The surface this nanobody covers on the bacterial histidine triad nucleotide-binding protein is made largely of loops, with a helix near the N-terminus and a few hydrophobic side chains from strands. It offers both nonpolar patches and exposed backbone for hydrogen bonding. All structures and outcomes here are model predictions, untested by experiment.

Target sequence: MCVFCQIIKKQINSEIVYEDEKMMVIKDINPKAPVHLLLFPKRHIESLVTLRLKDRLLIEGLIWKAKSLAEEQGFASNGYKLVLNCGQGAGQVVPHLHLHLLSGADFSKWPV

Starting nanobody: EVQLVESGGGLVQAGGSLRLFCAASGFTFENDVDAWLRQAPGKRREWVALISKSGNTAYAKSVKDRFTISRDNAKNTVSLQMNSLKPEDTAIYFCAKISYSGLNSKISWGQGTQVTVSS

A model of the two together, with the target as the first chain:
């Protein structure tokens, strides 16, 4: 069972920022920027590789929620970065599809 | 290329205590997360405890208030203090390190150490 599935089932604690029937948003335990949130569907989808066409609205929902959180939390005008890593070769260590929302760092020194 | 070696496993009676250690060698990045996982016979591997470099922790509900993860950065070791052990805690325990370089991350695993709790 991946750590996000354990968090969704409340079997391991996290700092939850938002939750509904289809998704959860938490603070990253090891933030890489002053704002570092993880957004993921409650359904276990391993990555974009296993995402089915019928699930495409879940991805739309994650991106829309990230946009909404940036506005609500007041950092949208500063700019923010959305990152979705697909596969171990891209640095995905949790095998549960998730979107990073980052803001407040000096991104000019980042490779992308 | 971090190498992880667990130690401290063994046989203990229910209600007893055990302390696991994980020694890391090789190079590491600064913002590592260390974790303990376990796998009971016939079960999936589950996350038990996590600790970030800055000391943020998370625990599985089944071990909260009984287990404590801690990190000694000077010795590059991570430990898991396990108190009030139950037969249900019987498992192979693995340490893991999540190493970061920017947004890229890698996970390294130890070989595991057996913990057996007799009733």
């Amino acid at each position: 069972m991946c750590v996000f599935c354990q968090i969704i089932k409340k079997q391991i604690n996290s700092e939850i920022v938002y939750e509904d029937e289809k998704m959860m948003v938490i603070k990253d335990i090891n933030p890489k920027a002053p704002v570092h949130l993880l957004l993921f569907p409650k359904r276990h989808i391993e990555s974009l590789v296993t995402l089915r066409l019928k699930d495409r609205l879940l991805i739309e929902g994650l991106i829309w929620k990230a946009k909404s959180l940036a506005e609500e939390q007041g950092f949208a005008s500063n700019g923010y970065k959305l990152v979705l890593n697909c596969g171990q070769g891209a640095g995905q260590v949790v095998p549960h599809l998730h979107l990073h929302l980052l803001s407040g760092a000096d991104f000019s020194k980042w490779p992308v | 290329e971090v190498q992880l070696v667990e130690s401290g496993g063994g046989l203990v009676q229910a209600g007893g205590s055990l302390r696991l250690f994980c020694a890391a060698s090789g190079f590491t990045f600064e913002n590592d997360v260390d974790a303990w996982l376990r796998q009971a016979p016939g079960k999936r591997r589950e996350w038990v405890a996590l600790i970030s470099k800055s000391g943020n922790t998370a625990y599985a509900k089944s071990v909260k208030d009984r287990f404590t993860i801690s990190r000694d950065n000077a010795k590059n070791t991570v430990s898991l203090q396990m108190n009030s052990l139950k037969p249900e805690d019987t498992a192979i325990y693995f340490c893991a390190k999540i190493s970061y370089s920017g947004l890229n991350s890698k996970i390294s695993w130890g070989q595991g150490t057996q913990v057996t709790v007799s009733s």

Numbering runs sequentially along each chain and follows no antibody scheme. Initially, the binder's CDR1 and CDR2 meet target Asn13, Ile29 and Asn30, while its framework reaches target Val3, Gln6 and Gln11. CDR3 covers target Lys32, Gly91 and Val93, along with a patch formed by Val83, Leu102 and Trp110. Every mutation is in the binder, and each variant is built on and compared with the incumbent, the best design so far.

## Variant 1: position 59

With valine in place of Tyr59, the nanobody is expected to be a weaker binder. This CDR2 tyrosine hydrogen-bonds to target Asn13 through its backbone, which valine could also do. The variant has no reliable pose, so the contacts leave the loss unexplained.

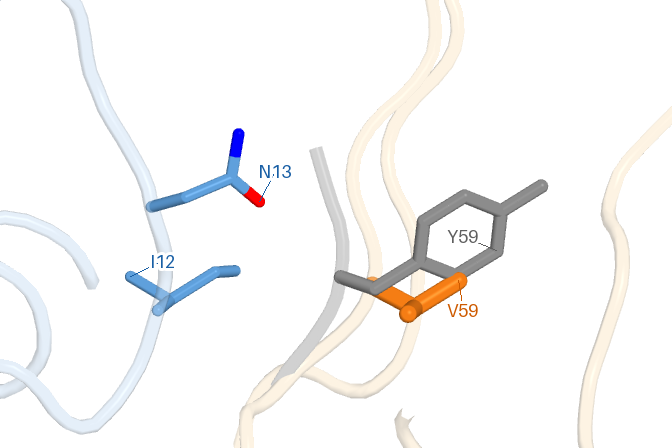
Valine (orange) in place of Tyr59 (gray), overlaid on the incumbent's pose beside target Ile12 and Asn13 (blue). Each close-up shows one of several predicted models, with close polar atoms joined by dashes; the text follows the consensus of the predictions, so the two can differ.

## Variant 2: positions 31, 100, 103 and 105

This variant has tyrosine in place of Asn31, aspartate in place of Tyr100, phenylalanine in place of Leu103 and threonine in place of Ser105. The modelled interface deteriorates. The original residues contact target Asn30, Lys32, the Val83 patch and the Gly91 loop, respectively. Their replacements cannot be placed with confidence, and no single mutation can be blamed.

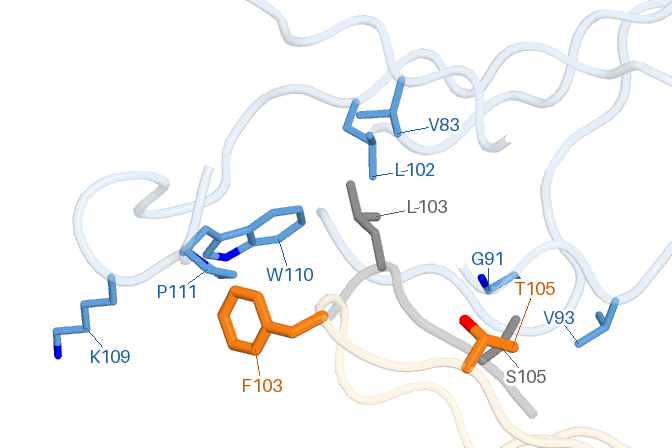
Phenylalanine in place of Leu103 and threonine in place of Ser105, overlaid near target Val83, Gly91, Val93 and Trp110.

## Variant 3: position 56

Phenylalanine in place of Asn56 is expected to give a weaker binder. The CDR2 asparagine hydrogen-bonds to the backbone of target Ile29. No dependable pose emerges, but a large nonpolar ring may be a poor neighbour for that exposed backbone.

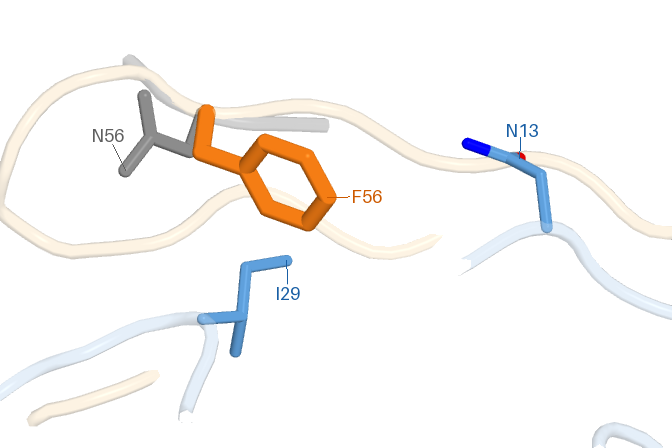
Phenylalanine in place of Asn56, superimposed on the incumbent's pose beside target Asn13 and Ile29.

## Variant 4: position 52

With arginine in place of Ser52, the modelled interface deteriorates. The small CDR2 serine rests against target Ile29 and Asn30. Arginine's contacts are uncertain, though its long, charged side chain plausibly needs more room than this loop allows.

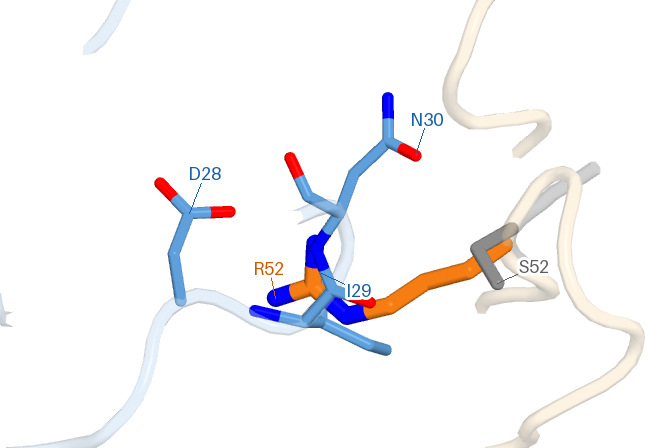
Arginine in place of Ser52, overlaid beside target Asp28, Ile29 and Asn30.

## Variant 5: position 103

Glutamine in place of Leu103 yields what is expected to be a weaker binder. From CDR3, the leucine nestles against target Val83, Leu102 and Trp110. The new arrangement is unresolved, but a polar amide probably suits this hydrophobic patch poorly, since burying it costs hydrogen bonds to water.

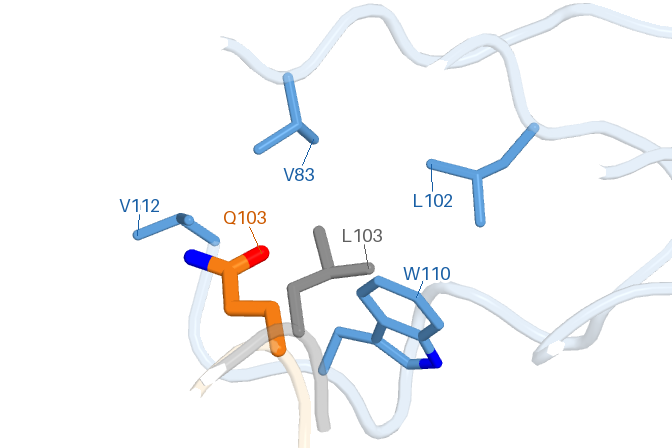
Glutamine in place of Leu103, with target Val83, Leu102 and Trp110.

## Variant 6: position 33

Putting proline in place of Val33 makes the modelled interface deteriorate. The CDR1 valine lies against target Asn30, whereas the variant finds no convincing placement. Proline restricts the backbone and removes its amide hydrogen, so it may distort the loop.

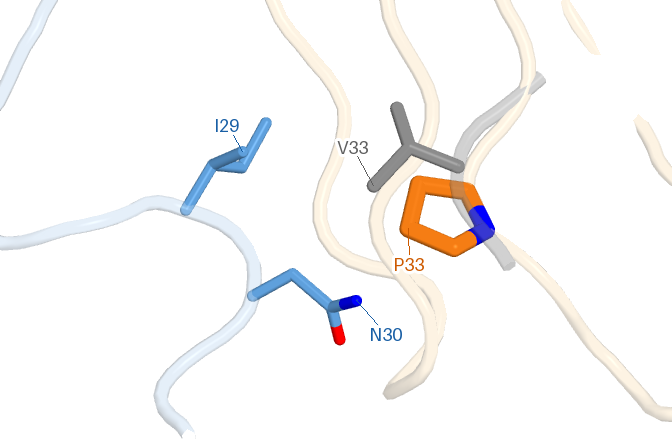
Proline in place of Val33, laid onto the incumbent's pose near target Ile29 and Asn30.

## Variant 7: position 100

The variant with tryptophan in place of Tyr100 is expected to be a weaker binder. This CDR3 tyrosine leans on target Lys32. Keeping an aromatic ring is apparently not enough; the larger indole may fit badly, although the pose is too uncertain to tell.

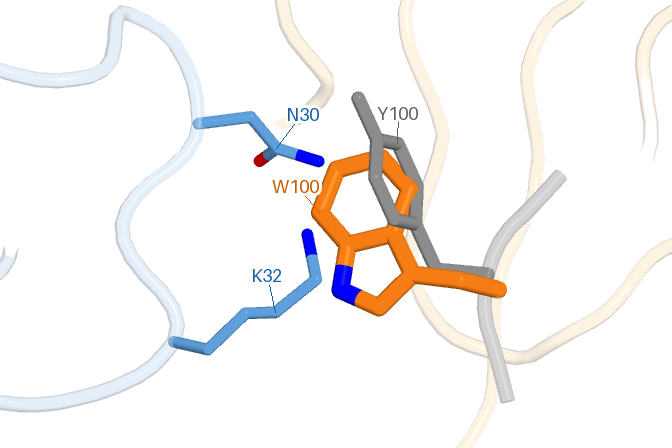
Tryptophan in place of Tyr100, overlaid beside target Asn30 and Lys32.

## Variant 8: positions 31, 52, 102 and 104

Serine in place of Asn31 and lysine in place of Ser52 come with alanine in place of Gly102 and aspartate in place of Asn104. The modelled interface deteriorates. The first two positions engage the target's Asn30 loop, while the others only graze target Lys32, Ala90 and Gly91. The new contacts are unknown. Lysine may crowd position 52, as suggested for arginine, but its effect is not isolated.

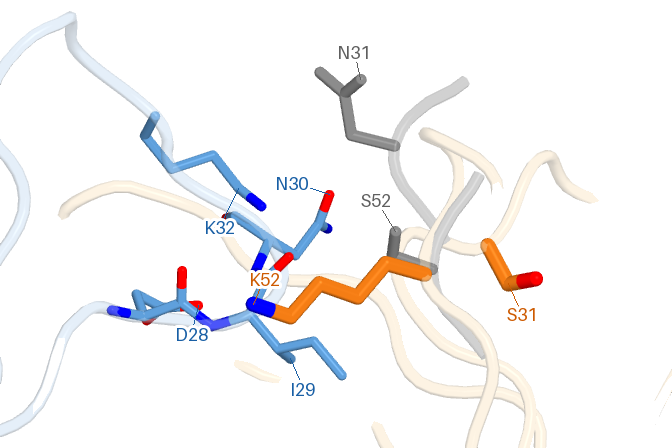
Lysine in place of Ser52 and serine in place of Asn31, overlaid near target Ile29, Asn30 and Lys32.

## Variant 9: position 105

With glycine in place of Ser105, the modelled interface improves greatly, and this variant replaces the starting design as the incumbent. The CDR3 serine hydrogen-bonds to the backbone of target Gly91 and touches Val93. Glycine instead uses its own backbone to bond with target Gln88, and binder Tyr100 gains contact with target Val93. Removing the side chain probably lets CDR3 adopt a shape that brings its main chain closer to the target loop.

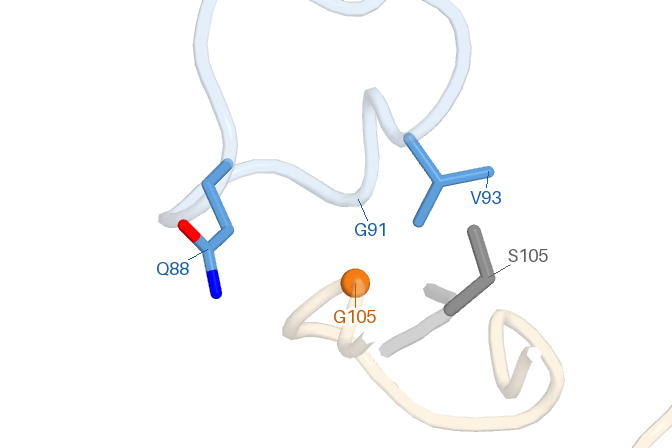
Glycine in place of Ser105, with target Gln88, Gly91 and Val93.

## Variant 10: positions 52 and 56

Leucine in place of Ser52, paired with glycine in place of Asn56, is expected to make a much weaker binder. In the incumbent, both residues touch target Ile29 and hydrogen-bond to its backbone. Neither replacement has a side chain capable of such a bond, which may help explain why no clear pose results.

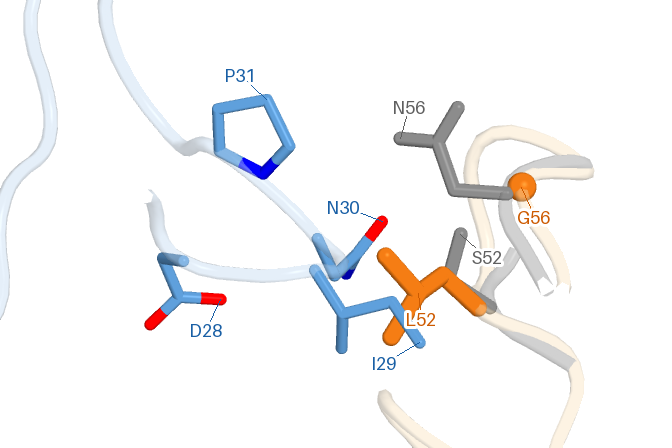
Leucine in place of Ser52 and glycine in place of Asn56, overlaid along target Asp28 to Pro31.

## Variant 11: positions 59 and 105

With leucine in place of Tyr59 and threonine in place of Gly105, the modelled interface deteriorates sharply. The incumbent's backbone bonds to target Asn13 and Gln88 at these positions; the variant cannot be reliably positioned. Branched threonine may undo the freedom glycine gives CDR3, though leucine could contribute too.

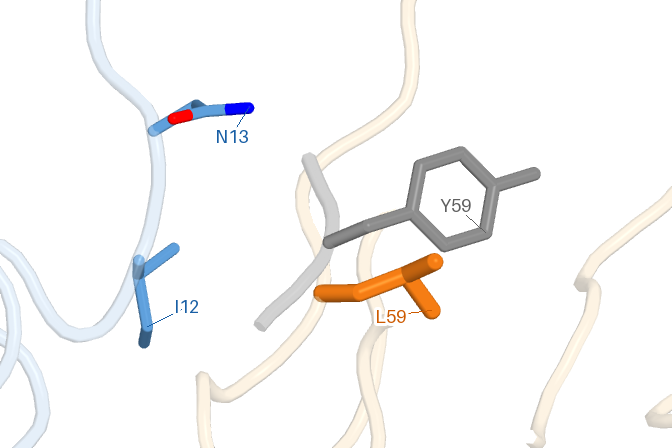
Leucine in place of Tyr59, with target Ile12 and Asn13.

## Variant 12: positions 50, 59, 99 and 101

This variant carries glutamate in place of Leu50, isoleucine in place of Tyr59, aspartate in place of Ser99 and threonine in place of Ser101. It is expected to be a far weaker binder. Beforehand, Leu50 rests on target Ile12 and Ser99 brushes target Val93, while Tyr59 and Ser101 hydrogen-bond to target Asn13 and Lys32, respectively. Acids beside nonpolar residues could be costly, but without a trustworthy pose the cause stays open.

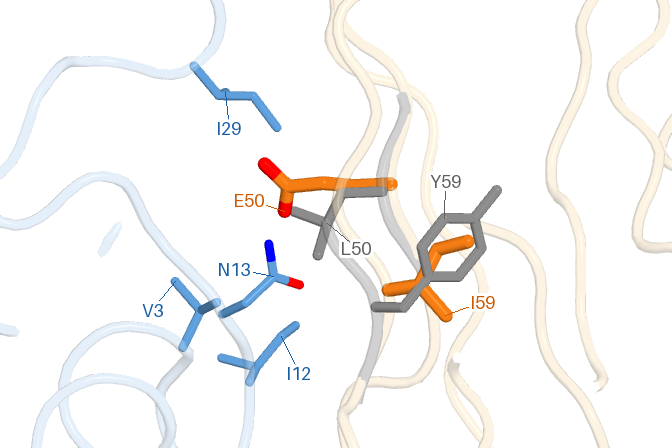
Isoleucine in place of Tyr59 and glutamate in place of Leu50, overlaid near target Ile12, Asn13 and Ile29.

## Variant 13: position 56

Tryptophan in place of Asn56 makes the modelled interface deteriorate severely. Asparagine fits against target Ile29 and bonds to its backbone, whereas tryptophan's placement is uncertain. Together with the phenylalanine result, this suggests that the position rejects bulky aromatics.

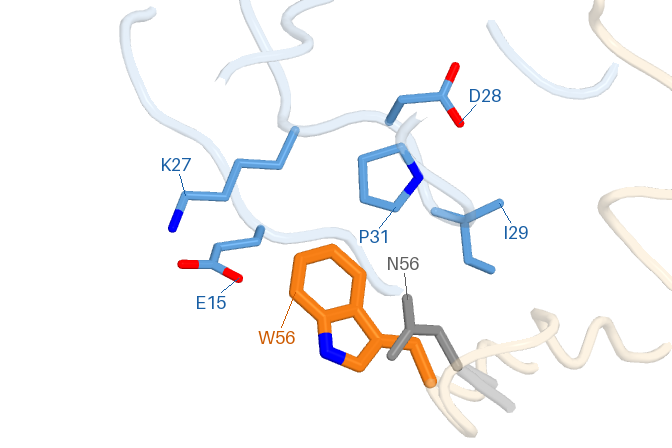
Tryptophan in place of Asn56, with target Lys27, Asp28, Ile29 and Pro31.

## Variant 14: positions 56 and 59

With aspartate in place of Asn56 and serine in place of Tyr59, the nanobody is expected to be a stronger binder. Both mutations join Gly105 in the incumbent. The hydrogen bonds from these positions to target Ile29 and Asn13 give way to glancing contacts, and binder Tyr100 loses target Val93, while the backbone of binder Lys53 gains a bond to target Asn30. These contacts do not readily explain the gain, and neither mutation can take the credit alone.

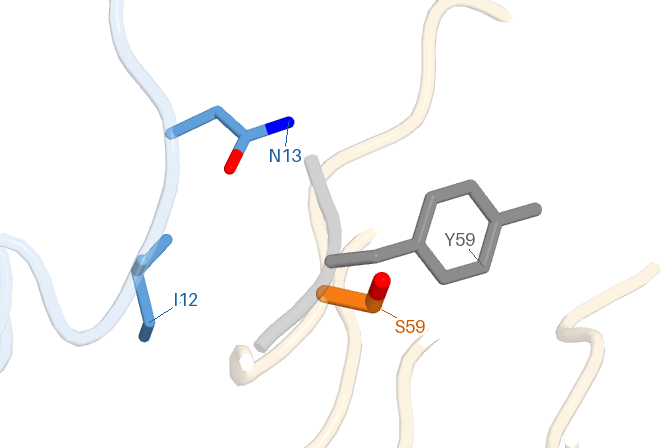
Serine in place of Tyr59, with target Ile12 and Asn13.

## Variant 15: positions 58, 59, 103 and 104

Leucine in place of Ala58 and tyrosine in place of Ser59 accompany phenylalanine in place of Leu103 and aspartate in place of Asn104. The modelled interface deteriorates markedly. Leu58 adds packing against target Ile12 and Ile29, and positions 59 and 104 remain peripheral. Binder Asp56 settles against target Ile29, while Ser52 loses target Asn30.

In the incumbent, Leu103 reaches beyond the hydrophobic patch to target Lys32 and His100, and its backbone bonds to target Asn85. Phenylalanine keeps only the patch. The rigid ring may seat less well, although the other mutations could share responsibility.

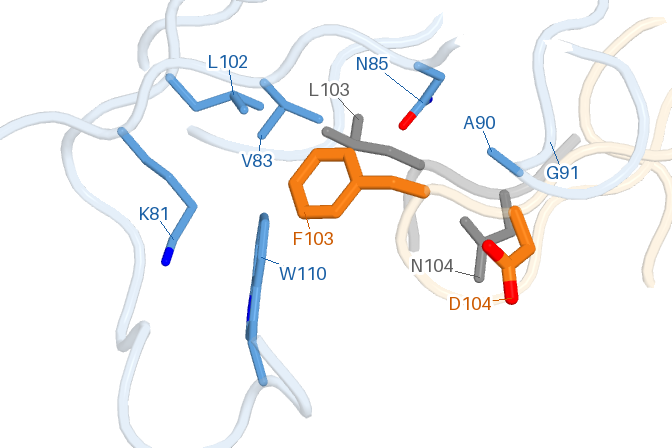
Phenylalanine in place of Leu103 and aspartate in place of Asn104, with target Val83, Asn85, Gly91 and Trp110.

## Variant 16: positions 58, 59, 103 and 105

Leucine in place of Ala58, tyrosine in place of Ser59 and phenylalanine in place of Leu103 recur, now with serine in place of Gly105. The result is expected to be a much weaker binder. No credible pose remains to preserve either Leu103's contacts or the backbone bond that the incumbent's Gly105 now makes with target Gly91. Losing glycine plausibly hurts, but the other three mutations also appear in the preceding setback.

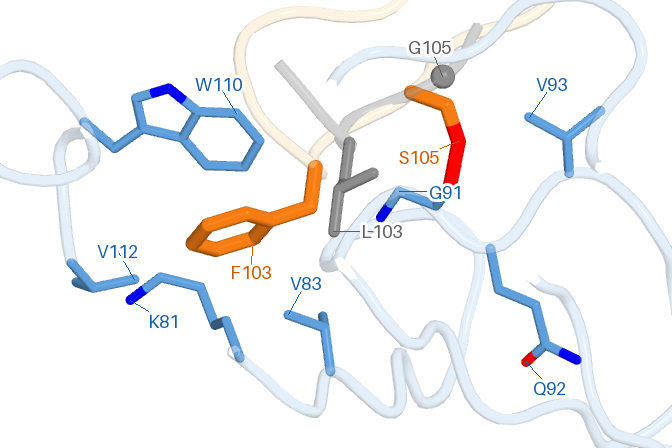
Phenylalanine in place of Leu103 and serine in place of Gly105, with target Val83, Gly91, Val93 and Trp110.

## Variant 17: positions 31, 50, 58 and 59

This variant combines histidine in place of Asn31, isoleucine in place of Leu50, arginine in place of Ala58 and valine in place of Ser59. The modelled interface improves, and all four pass into the incumbent.

Where alanine only skims the surface, Arg58 lies along target Ile12, Asn13, Ser14 and Ile29 and hydrogen-bonds to the backbone of target Lys27. Its long aliphatic stem and polar tip seem suited to this mixed surface. Ile50 turns a marginal contact into packing against target Ile12 and Ile29, and the Val59 backbone bonds to target Asn13. Position 31 has no persistent contact before or after, and binder Ser52 and Lys53 lose their contacts with target Asn30.

Fuller CDR2 coverage probably explains the gain, though no mutation is isolated. Valine at 59 fares poorly against tyrosine in the starting design, so its effect may depend on context.

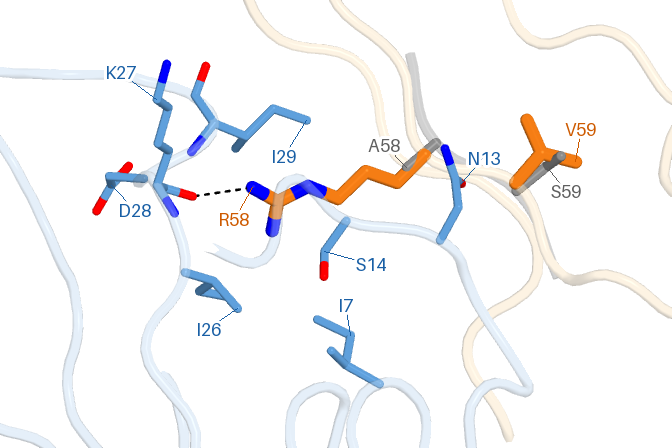
Arginine in place of Ala58 and valine in place of Ser59, with target Asn13, Ser14, Lys27 and Ile29.

## Variant 18: positions 33, 52, 56 and 100

With histidine in place of Val33, methionine in place of Ser52, isoleucine in place of Asp56 and leucine in place of Tyr100, a far weaker binder is expected. The original residues line target Ile29, Asn30 and Lys32, with Asp56 making only light contact. Added bulk at 33 and 52 may crowd this loop, but the variant's geometry is too doubtful to assign a cause.

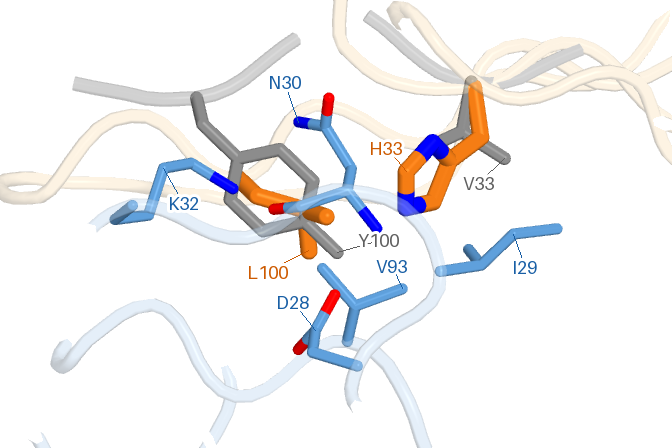
Leucine in place of Tyr100 and histidine in place of Val33, overlaid near target Asn30, Lys32 and Val93.

## Variant 19: position 103

Isoleucine in place of Leu103 leaves the modelled interface about as good as before, so the incumbent keeps leucine. Isoleucine retains target Lys32, Val83, His100, Leu102 and Trp110, plus the backbone bond to target Asn85, although binder Ile50 and Arg58 lose target Ile12. The site appears to accept either aliphatic shape.

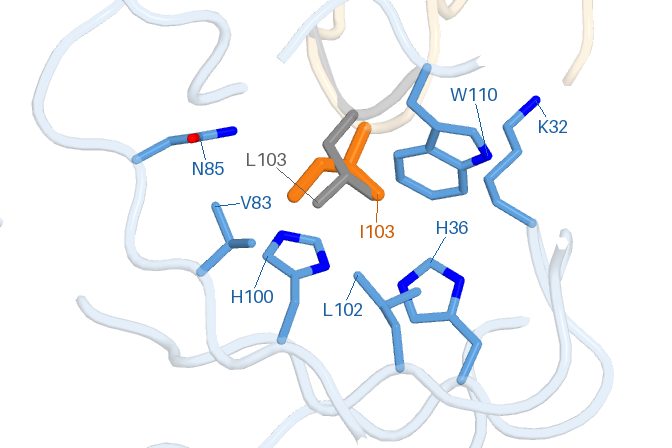
Isoleucine in place of Leu103, with target Lys32, Val83, Asn85, His100, Leu102 and Trp110.

## The resulting design and what the target favors

Variant 17 is the best overall and is expected to be a much stronger binder than the start, with a confidently modelled interface. It differs from the start by His31, Ile50, Asp56, Arg58, Val59 and Gly105.

Final nanobody: EVQLVESGGGLVQAGGSLRLFCAASGFTFEHDVDAWLRQAPGKRREWVAIISKSGDTRVAKSVKDRFTISRDNAKNTVSLQMNSLKPEDTAIYFCAKISYSGLNGKISWGQGTQVTVSS

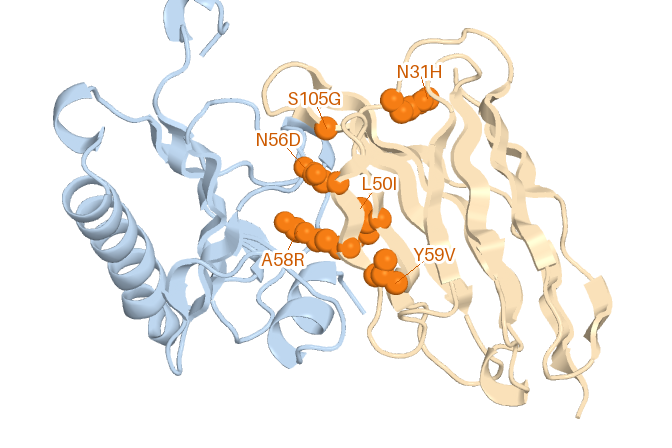
The whole final complex, with the target pale blue, the binder pale orange and side chains that differ from the start as orange spheres.

In CDR3, the predictions favor leucine or isoleucine at 103 for the target's Val83, Leu102 and Trp110 patch. They also favor glycine at 105 beside the target's Gly91 loop, the only gain traced to a single mutation. Binder Tyr100 covers target Lys32, while binder Ile98 and Ile107 cover target Val93.

In CDR2, the favored combination has isoleucine at 50 and arginine at 58 across target Ile12 and Ile29, with serine at 52 and a small polar residue at 56. Position 59 contributes through its backbone and shows no simple side-chain preference. In CDR1, Val33 meets target Asn30, and framework Arg45, Trp47 and Lys61 hold the target's N-terminal segment, though these three are never varied.

The predictions argue against proline at 33, arginine at 52, large aromatics at 56, tryptophan at 100 and glutamine at 103. Other large residues at 52 and phenylalanine at 103 are suspect, but appear only alongside other mutations. Overall, they favor aliphatic side chains on this target's nonpolar patches and compact residues where the binder runs close to the backbone of its loops.